# Refining a minibinder for an Hpt domain-containing protein

Target, an Hpt domain-containing protein: MSGPQDPVVAEAMNRLWQKYLPQIEERVATLQRAADSLASGDLSPIEQKKAASDAHKLAGVLGTFGLTDGTDLAREAEGLYEGSEEEMRRLAARLATIAEGLQAMIANRK

Starting binder: DFLEYFLKLIEKHKENSSKDEDEQKFLKDLFEIAIEVSDLTDDDGYDPDFERKIREIMEKYSQ

Predicted starting complex, target first:
Amino acid sequence: MSGPQDPVVAEAMNRLWQKYLPQIEERVATLQRAADSLASGDLSPIEQKKAASDAHKLAGVLGTFGLTDGTDLAREAEGLYEGSEEEMRRLAARLATIAEGLQAMIANRK
Amino acid sequence: DFLEYFLKLIEKHKENSSKDEDEQKFLKDLFEIAIEVSDLTDDDGYDPDFERKIREIMEKYSQ
Repeated sequence: MSGPQDPVVAEAMNRLWQKYLPQIEERVATLQRAADSLASGDLSPIEQKKAASDAHKLAGVLGTFGLTDGTDLAREAEGLYEGSEEEMRRLAARLATIAEGLQAMIANRK
Repeated sequence: DFLEYFLKLIEKHKENSSKDEDEQKFLKDLFEIAIEVSDLTDDDGYDPDFERKIREIMEKYSQ
């Protein structure tokens, strides 16, 4: 009977989600701002490093809550921000789409 | 399998974990939830090995 589908487990995991939701939202906002700065040509190395770090942490935490599509999106964003500048700039629209998808996913989870 | 589920989550985060304060705090909260849920689940009964195993893992992360 035990497992992530158990109502007792689900309620406990939801309490954990609510506790960490503000931090999760702030990290998605970091990705949103980084994508905006990249599109404007204004992404600094500090912002780029923070976006990669927050994407890494989002991938881990979203996976714990069963949001595997969010983990996949966050890992893609991390890889792009850590990769070559040329590829990152070429895929700037994709990074914006990733940030939008993460925000929608979090809003629907609530 | 509840114990096994949480142990797999903890081991996954351990493999990916850094000494990052945010990850350590999240793992501690996850450990505490695992213990709480174990105490509330009457079907499996009390399992002193589960609590000991969780505490041993927590001690490893503290070093």

Every structure and binding effect described here is a computer prediction, not a measurement.

## 1. F6L + D29P + E36A

Q: In the starting binder, F6 in helix 1 rests on target M13. In helix 2, D29 pairs with target K19 and hydrogen-bonds to target Y20, while E36 pairs with target R15. After F6L + D29P + E36A, how well does it bind?

A: Probably less well, so the starting binder remains the parent sequence, the best design so far. The mutant has no reliable modelled position. Both acids are gone, and proline may also distort helix 2.

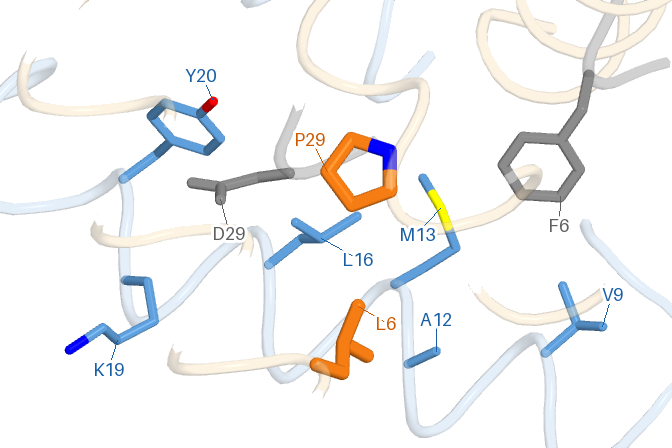
D29P and F6L near target M13, K19 and Y20, with old side chains gray, new ones orange and target residues blue. Throughout, dashed lines are the polar contacts of just the one model drawn; only those that persist from model to model count as bonds in the text.

## 2. F2L + I33W

Q: Binder F2 in helix 1 touches target S2 and V9, and I33 in helix 2 touches target A12 and L16. Is F2L + I33W good or bad for binding?

A: Neither, by prediction, and the parent sequence stays. Both positions remain hydrophobic, which may explain the tolerance, but the mutant's placement is too uncertain to tell.

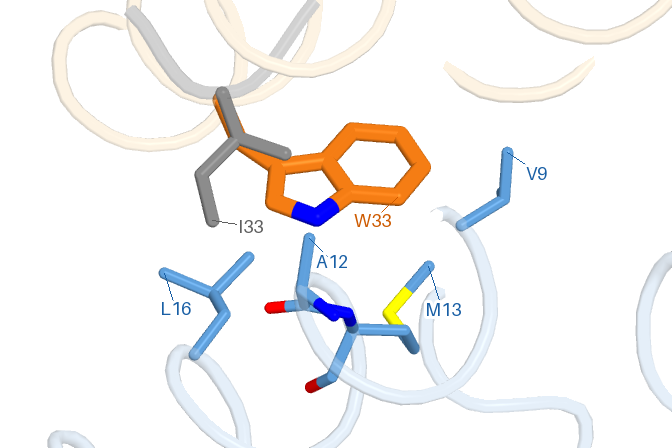
I33W beside target V9, A12, M13 and L16.

## 3. L30T + E36M

Q: In binder helix 2, L30 lies against target M13 and E36 forms a salt bridge with target R15. Does L30T + E36M give the target a stronger partner?

A: No, a weaker one is predicted, and it is dropped. Its contacts are unresolved. Threonine offers less nonpolar surface than leucine, and methionine cannot form a salt bridge, so either could be responsible.

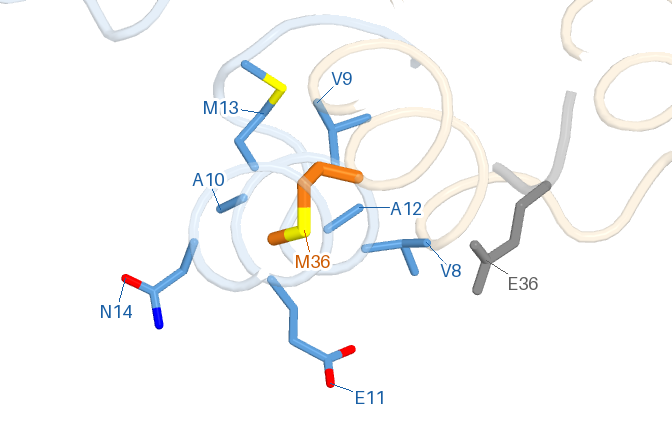
E36M overlaid on the parent sequence's pose, near target V8 through N14.

## 4. F26I + L30K + D44E

Q: Binder F26 in helix 2 sits among target L16, Y20, V61, T64 and F65. Binder L30 touches target M13, while loop residue D44 has no lasting contact. What verdict would you give F26I + L30K + D44E?

A: Unfavourable; predicted binding goes down, and none is kept. No dependable complex emerges. Isoleucine may underfill the hydrophobic pocket, and lysine would bring charge to a nonpolar patch.

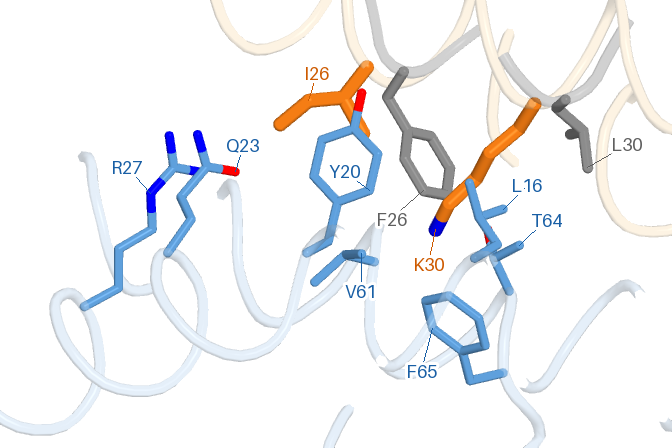
F26I and L30K overlaid on the parent sequence's pose, with target L16, Y20, V61, T64 and F65.

## 5. F2Y + I33L

Q: Binder F2 meets target S2 and V9, and binder I33 meets target A12 and L16. How would F2Y + I33L change the interaction?

A: It is predicted to weaken it, so the parent sequence stands. An added hydroxyl and a shifted branch are modest changes, and without a trustworthy pose the loss is unexplained.

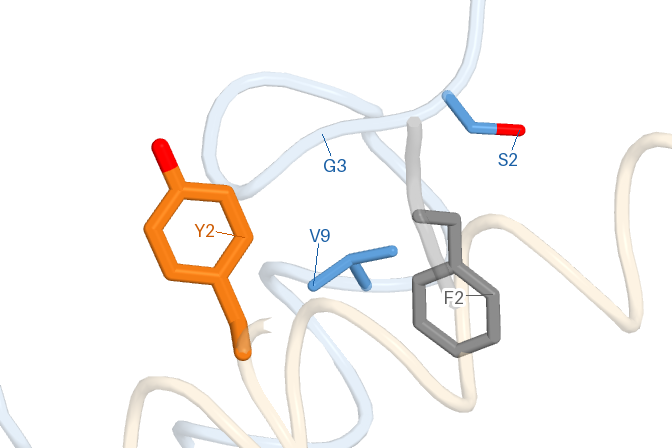
F2Y overlaid on the parent sequence's pose, beside target S2, G3 and V9.

## 6. F2A + Y5R + E36D

Q: Binder F2 and Y5 in helix 1 cover target S2, P4 and V9, while binder E36 pairs with target R15. After F2A + Y5R + E36D, how well does the binder bind?

A: Probably less well than before, and the mutant is set aside. Its position is uncertain. Losing aromatic packing could matter, as could aspartate's shorter reach toward target R15.

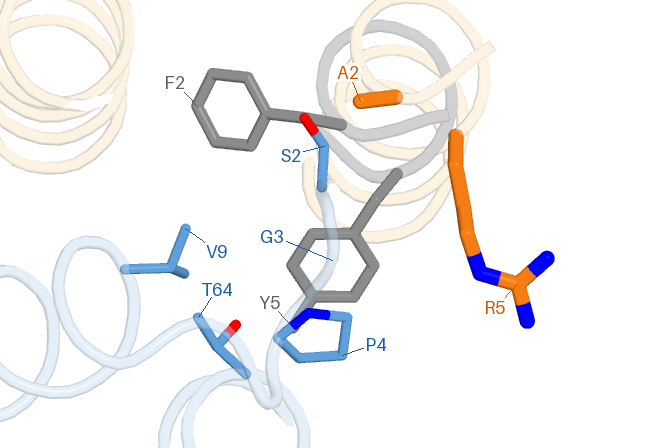
Y5R and F2A overlaid on the parent sequence's pose, near target S2, G3, P4 and V9.

## 7. F6I + D20W + D29V

Q: Binder F6 touches target M13, loop residue D20 pairs with target K57, and D29 engages target K19 and Y20. Good or bad for binding: F6I + D20W + D29V?

A: Bad, by prediction, and nothing carries forward. The new contacts cannot be assigned, but removing the acidic partners of both lysines is a plausible cost.

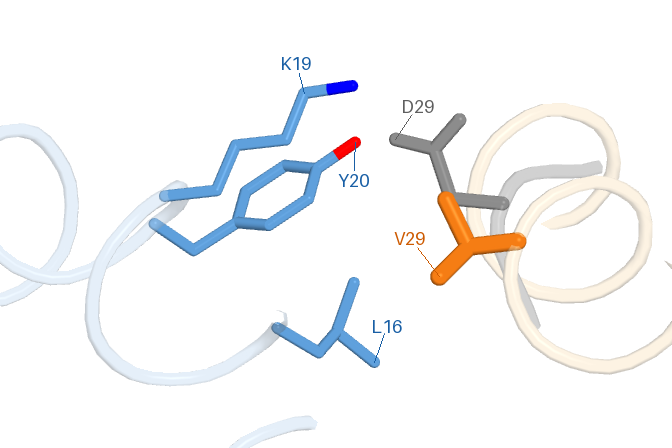
D29V overlaid on the parent sequence's pose, with target L16, K19 and Y20.

## 8. D1S + D39K

Q: At the binder's tip, D1 only grazes target S2, and D39 in helix 2 has no regular target contact. Does D1S + D39K give the target a stronger partner?

A: Yes, a stronger one is predicted, and it becomes the parent sequence. Neither new residue gains a contact, but binder E23 now forms a salt bridge with target R27. The benefit may be indirect, perhaps from reducing the binder's negative charge.

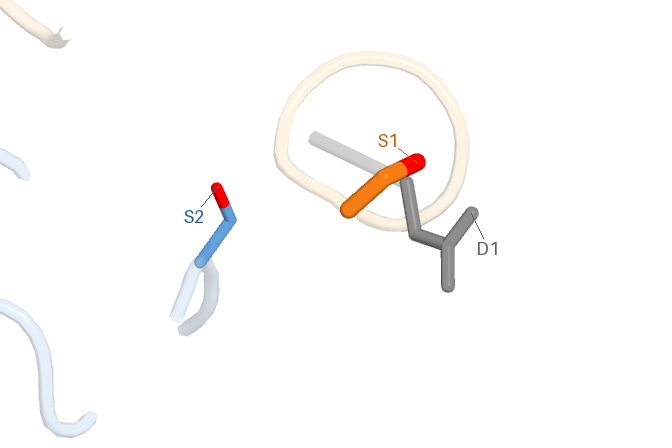
D1S next to target S2.

## 9. L40I + T41M

Q: At the end of binder helix 2, L40 rests on target V8, and loop residue T41 brushes target S2, D6 and V8. What is your verdict on L40I + T41M?

A: Neutral; predicted binding is flat, and neither is kept. Binder I40 retains the contact with target V8, and M41 presses on the residues that threonine only brushes. Closer contact need not bring a gain.

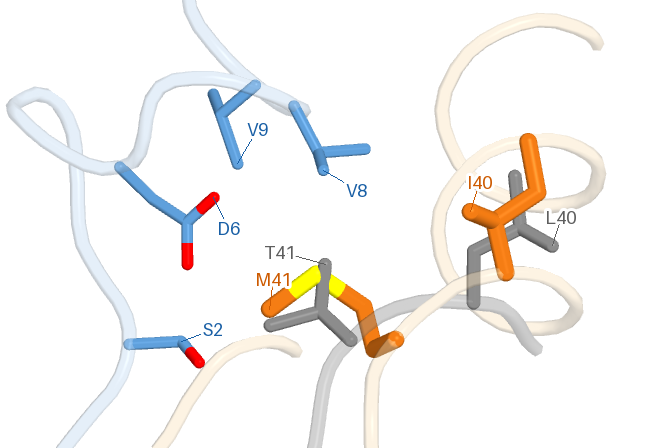
T41M and L40I near target S2, D6, V8 and V9.

## 10. Y5R + N16K

Q: Binder Y5 lies over target G3, P4 and V9. Further along helix 1, N16 touches target G60 and hydrogen-bonds to target R75 and, through its backbone, target H56. How would Y5R + N16K change the interaction?

A: It would probably weaken it, so both are discarded. The mutant cannot be placed reliably. Lysine may be repelled by target R75, while arginine gives up tyrosine's ring.

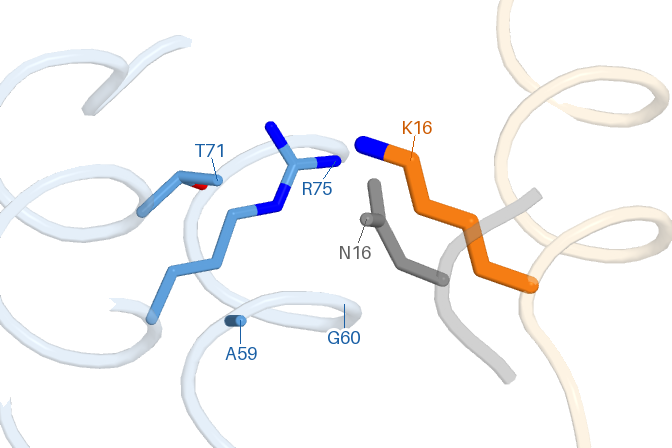
N16K overlaid on the parent sequence's pose, with target A59, G60, T71 and R75.

## 11. F2A + S18P

Q: Binder F2 lies against target S2 and V9, and loop residue S18 just reaches target H56. After F2A + S18P, how well does the binder bind?

A: Probably better than before, and both enter the parent sequence. The backbone of A2 hydrogen-bonds to target S2, and P18 settles against target H56 and K57. Binder H13 gains contact with target V61, while N16 leaves target G60. Proline may steady the loop, and a ring at position 2 appears dispensable.

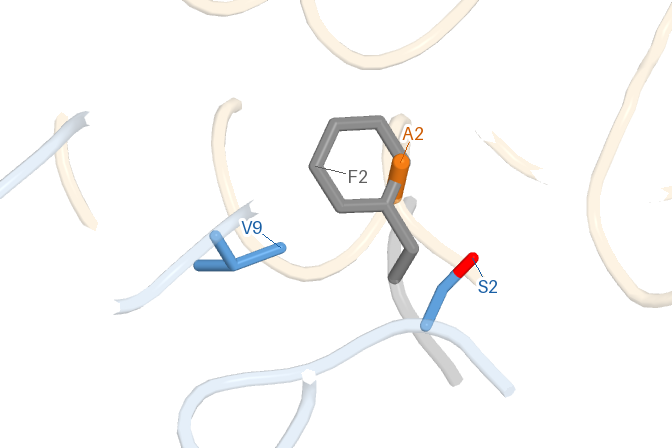
F2A beside target S2 and V9.

## 12. H13F + E21K

Q: Binder H13 in helix 1 covers target G60 and V61 and hydrogen-bonds to target T64. Binder E21 in helix 2 has no steady partner. Is H13F + E21K good or bad for binding?

A: Good, by prediction, and both are kept. F13 loses the hydrogen bond but still covers target G60 and V61, a surface that may prefer a nonpolar ring. Binder N16 gains hydrogen bonds with target H56 and returns to target G60, although binder P18 loses its packing and E23 its salt bridge.

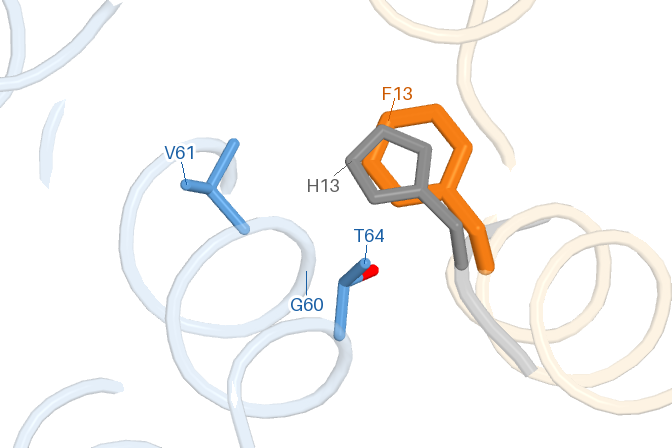
H13F against target G60, V61 and T64.

## 13. Y5R + R55K

Q: Binder Y5 rests on target G3, P4 and V9, while R55 in helix 3 makes no lasting contact. Does Y5R + R55K give the target a stronger partner?

A: No, probably a weaker one, and the parent sequence stays. Binder R5 forms a salt bridge with target D6, and binder T41 meets target Q5. Since R55K is conservative and adds no contact, the likelier cause is lost tyrosine packing that the salt bridge does not repay.

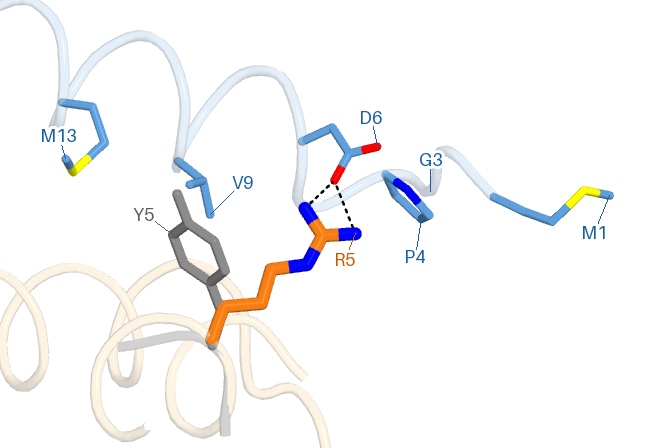
Y5R near target G3, P4, D6 and V9.

## 14. F13I + F26I

Q: Binder F13 covers target G60 and V61, and binder F26 occupies the pocket of target L16, Y20, V61, T64 and F65. What verdict would you give F13I + F26I?

A: Very unfavourable; predicted binding falls sharply, and the mutant is dropped. No convincing pose emerges. Isoleucine is hydrophobic too, so the size and flat shape of one or both rings probably matter.

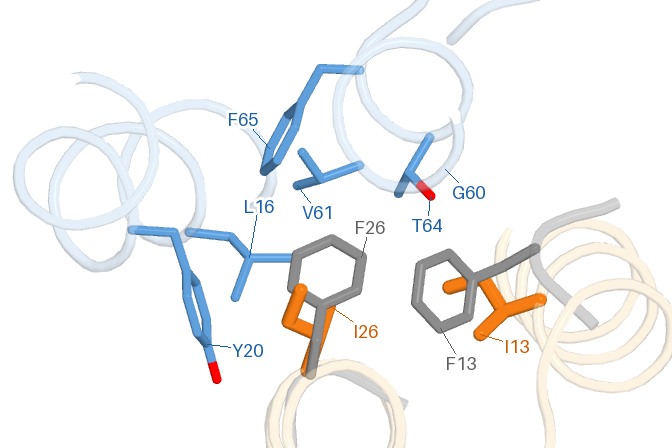
F26I and F13I among target L16, Y20, G60, V61, T64 and F65.

## 15. Y5R + F6Y + I33S

Q: Binder Y5 touches target G3, P4 and V9, F6 touches target V9 and M13, and I33 touches target A12 and L16. How would Y5R + F6Y + I33S change the interaction?

A: It is expected to weaken it, and none is kept. R5 again pairs with target D6, and Y6 keeps the old contacts. Small, polar S33 scarcely reaches its neighbours, and binder F26 and L30 lose touch with target L16. Thinner hydrophobic packing is the likely cost.

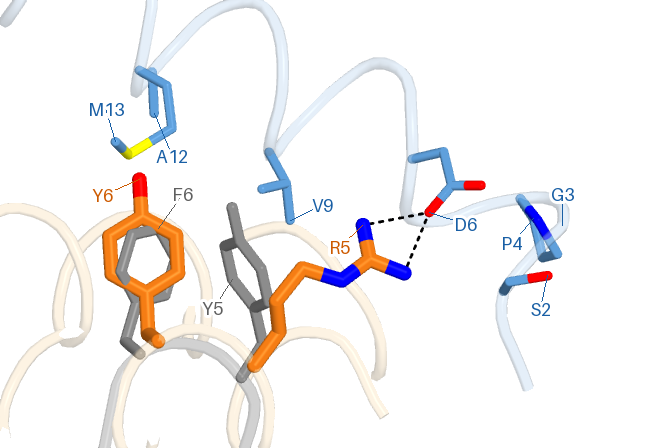
Y5R and F6Y near target P4, D6, V9 and M13.

## 16. L30H + D43L

Q: Binder L30 now sits against target L16 and T64, and loop residue D43 grazes target S2. After L30H + D43L, how well does the binder bind?

A: Probably far less well, so the parent sequence stands. H30 contacts target M13 and L16, while L43 has no steady contact. Burying polar histidine among nonpolar residues may be costly, in line with the mutants containing L30T and L30K.

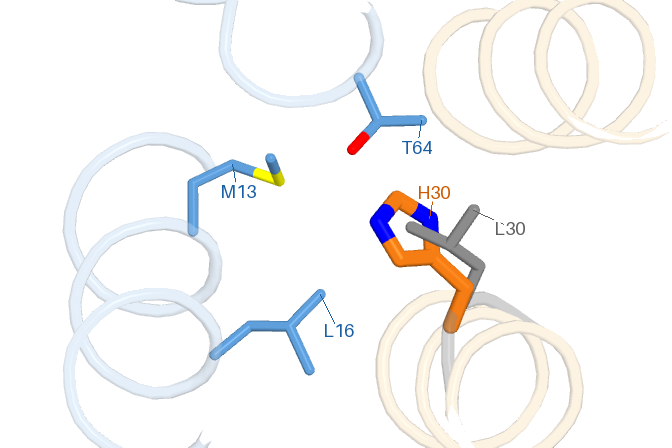
L30H with target M13, L16 and T64.

## 17. T41L + D43G + E59D

Q: Binder T41 brushes target D6 and V8, D43 brushes target S2, and E59 in helix 3 has no regular contact. Good or bad for binding: T41L + D43G + E59D?

A: Good, by prediction, and all three carry forward. L41 packs against target V8, while G43 and D59 make no lasting contact. Binder L9 gains target T64 and L30 gains target M13, though L30 and I33 lose target L16. Leucine may extend the hydrophobic patch, but methionine also reaches it in mutant 9 without benefit, so glycine's loop flexibility could contribute.

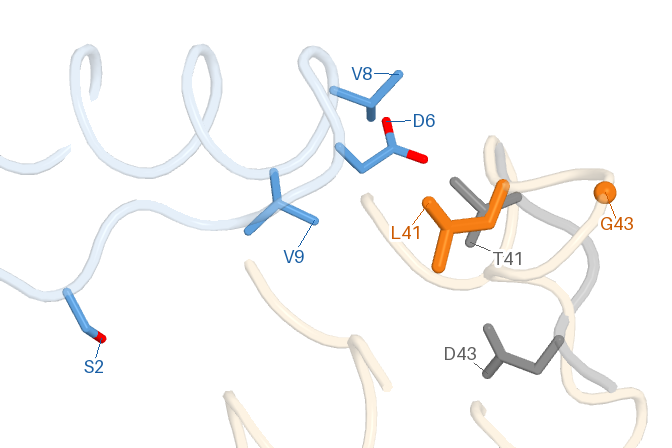
T41L and D43G near target S2, D6, V8 and V9.

## 18. L9K + E23Y

Q: Binder L9 in helix 1 touches target M13 and T64, and E23 in helix 2 lies along target K57. Does L9K + E23Y give the target a stronger partner?

A: No, a much weaker one is predicted, and it is discarded. K9 hydrogen-bonds to the target backbone at T64, and Y23 does so at H56 and K57. However, K9 leaves target M13, and binder N16 loses its hold on target H56 and A59. These losses may outweigh the new bonds.

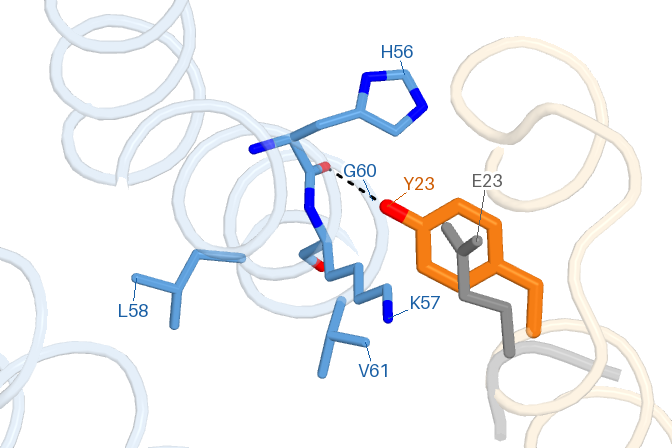
E23Y beside target H56, K57, L58, G60 and V61.

## 19. Y5I + F26W

Q: Binder Y5 rests on target P4 and V9, and binder F26 sits among target L16, Y20, V61, T64 and F65. What is your verdict on Y5I + F26W?

A: Very unfavourable; predicted binding drops steeply, and neither is kept. I5 reaches only target V9. W26 keeps the pocket contacts, but binder L30 loses target T64 and binder V37 loses target V9. The larger ring may nudge helix 2 outward, compounding the lost tyrosine packing.

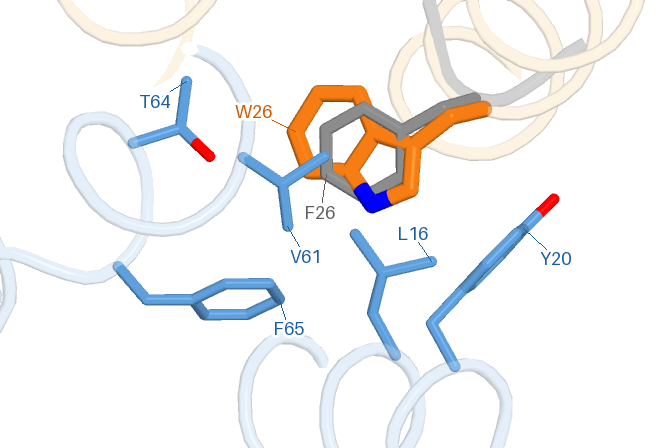
F26W among target L16, Y20, V61, T64 and F65.

## What the target wants from a binder

The best design is mutant 17, predicted to bind far better than the start. It carries D1S + F2A + H13F + S18P + E21K + D39K + T41L + D43G + E59D.

Final binder: SALEYFLKLIEKFKENSPKDKDEQKFLKDLFEIAIEVSKLLDGDGYDPDFERKIREIMDKYSQ

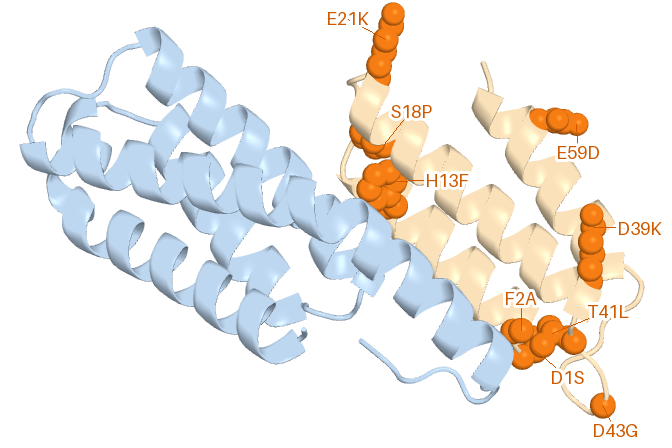
The final complex, with the target pale blue, the binder pale orange and side chains that differ from the start as orange spheres.

Because replacements always come in groups, each position's role is an inference. The predictions favor a hydrophobic core, with binder F26 in the pocket of target L16, Y20, V61, T64 and F65, and binder F13 over target G60 and V61. They favor leucines at binder positions 9 and 30, facing target M13 and T64. Binder Y5, F6, I33, V37, L40 and L41 extend this packing across target P4, V8, V9, A12 and M13.

Around the core, the favored design sets acids against the target's basic residues: binder D20 and D22 with target K57, D22 also with target R27, D29 with target K19, and E36 with target R15. Neutral, polar binder N16 supplies hydrogen bonds to target H56 and R75.

On the binder, the predictions disfavor mutants that resize F26, put polar or charged residues at positions 9 or 30, trade Y5 for arginine, or strip away the paired acids. A new hydrogen bond or salt bridge is unlikely to make up for disturbing the core.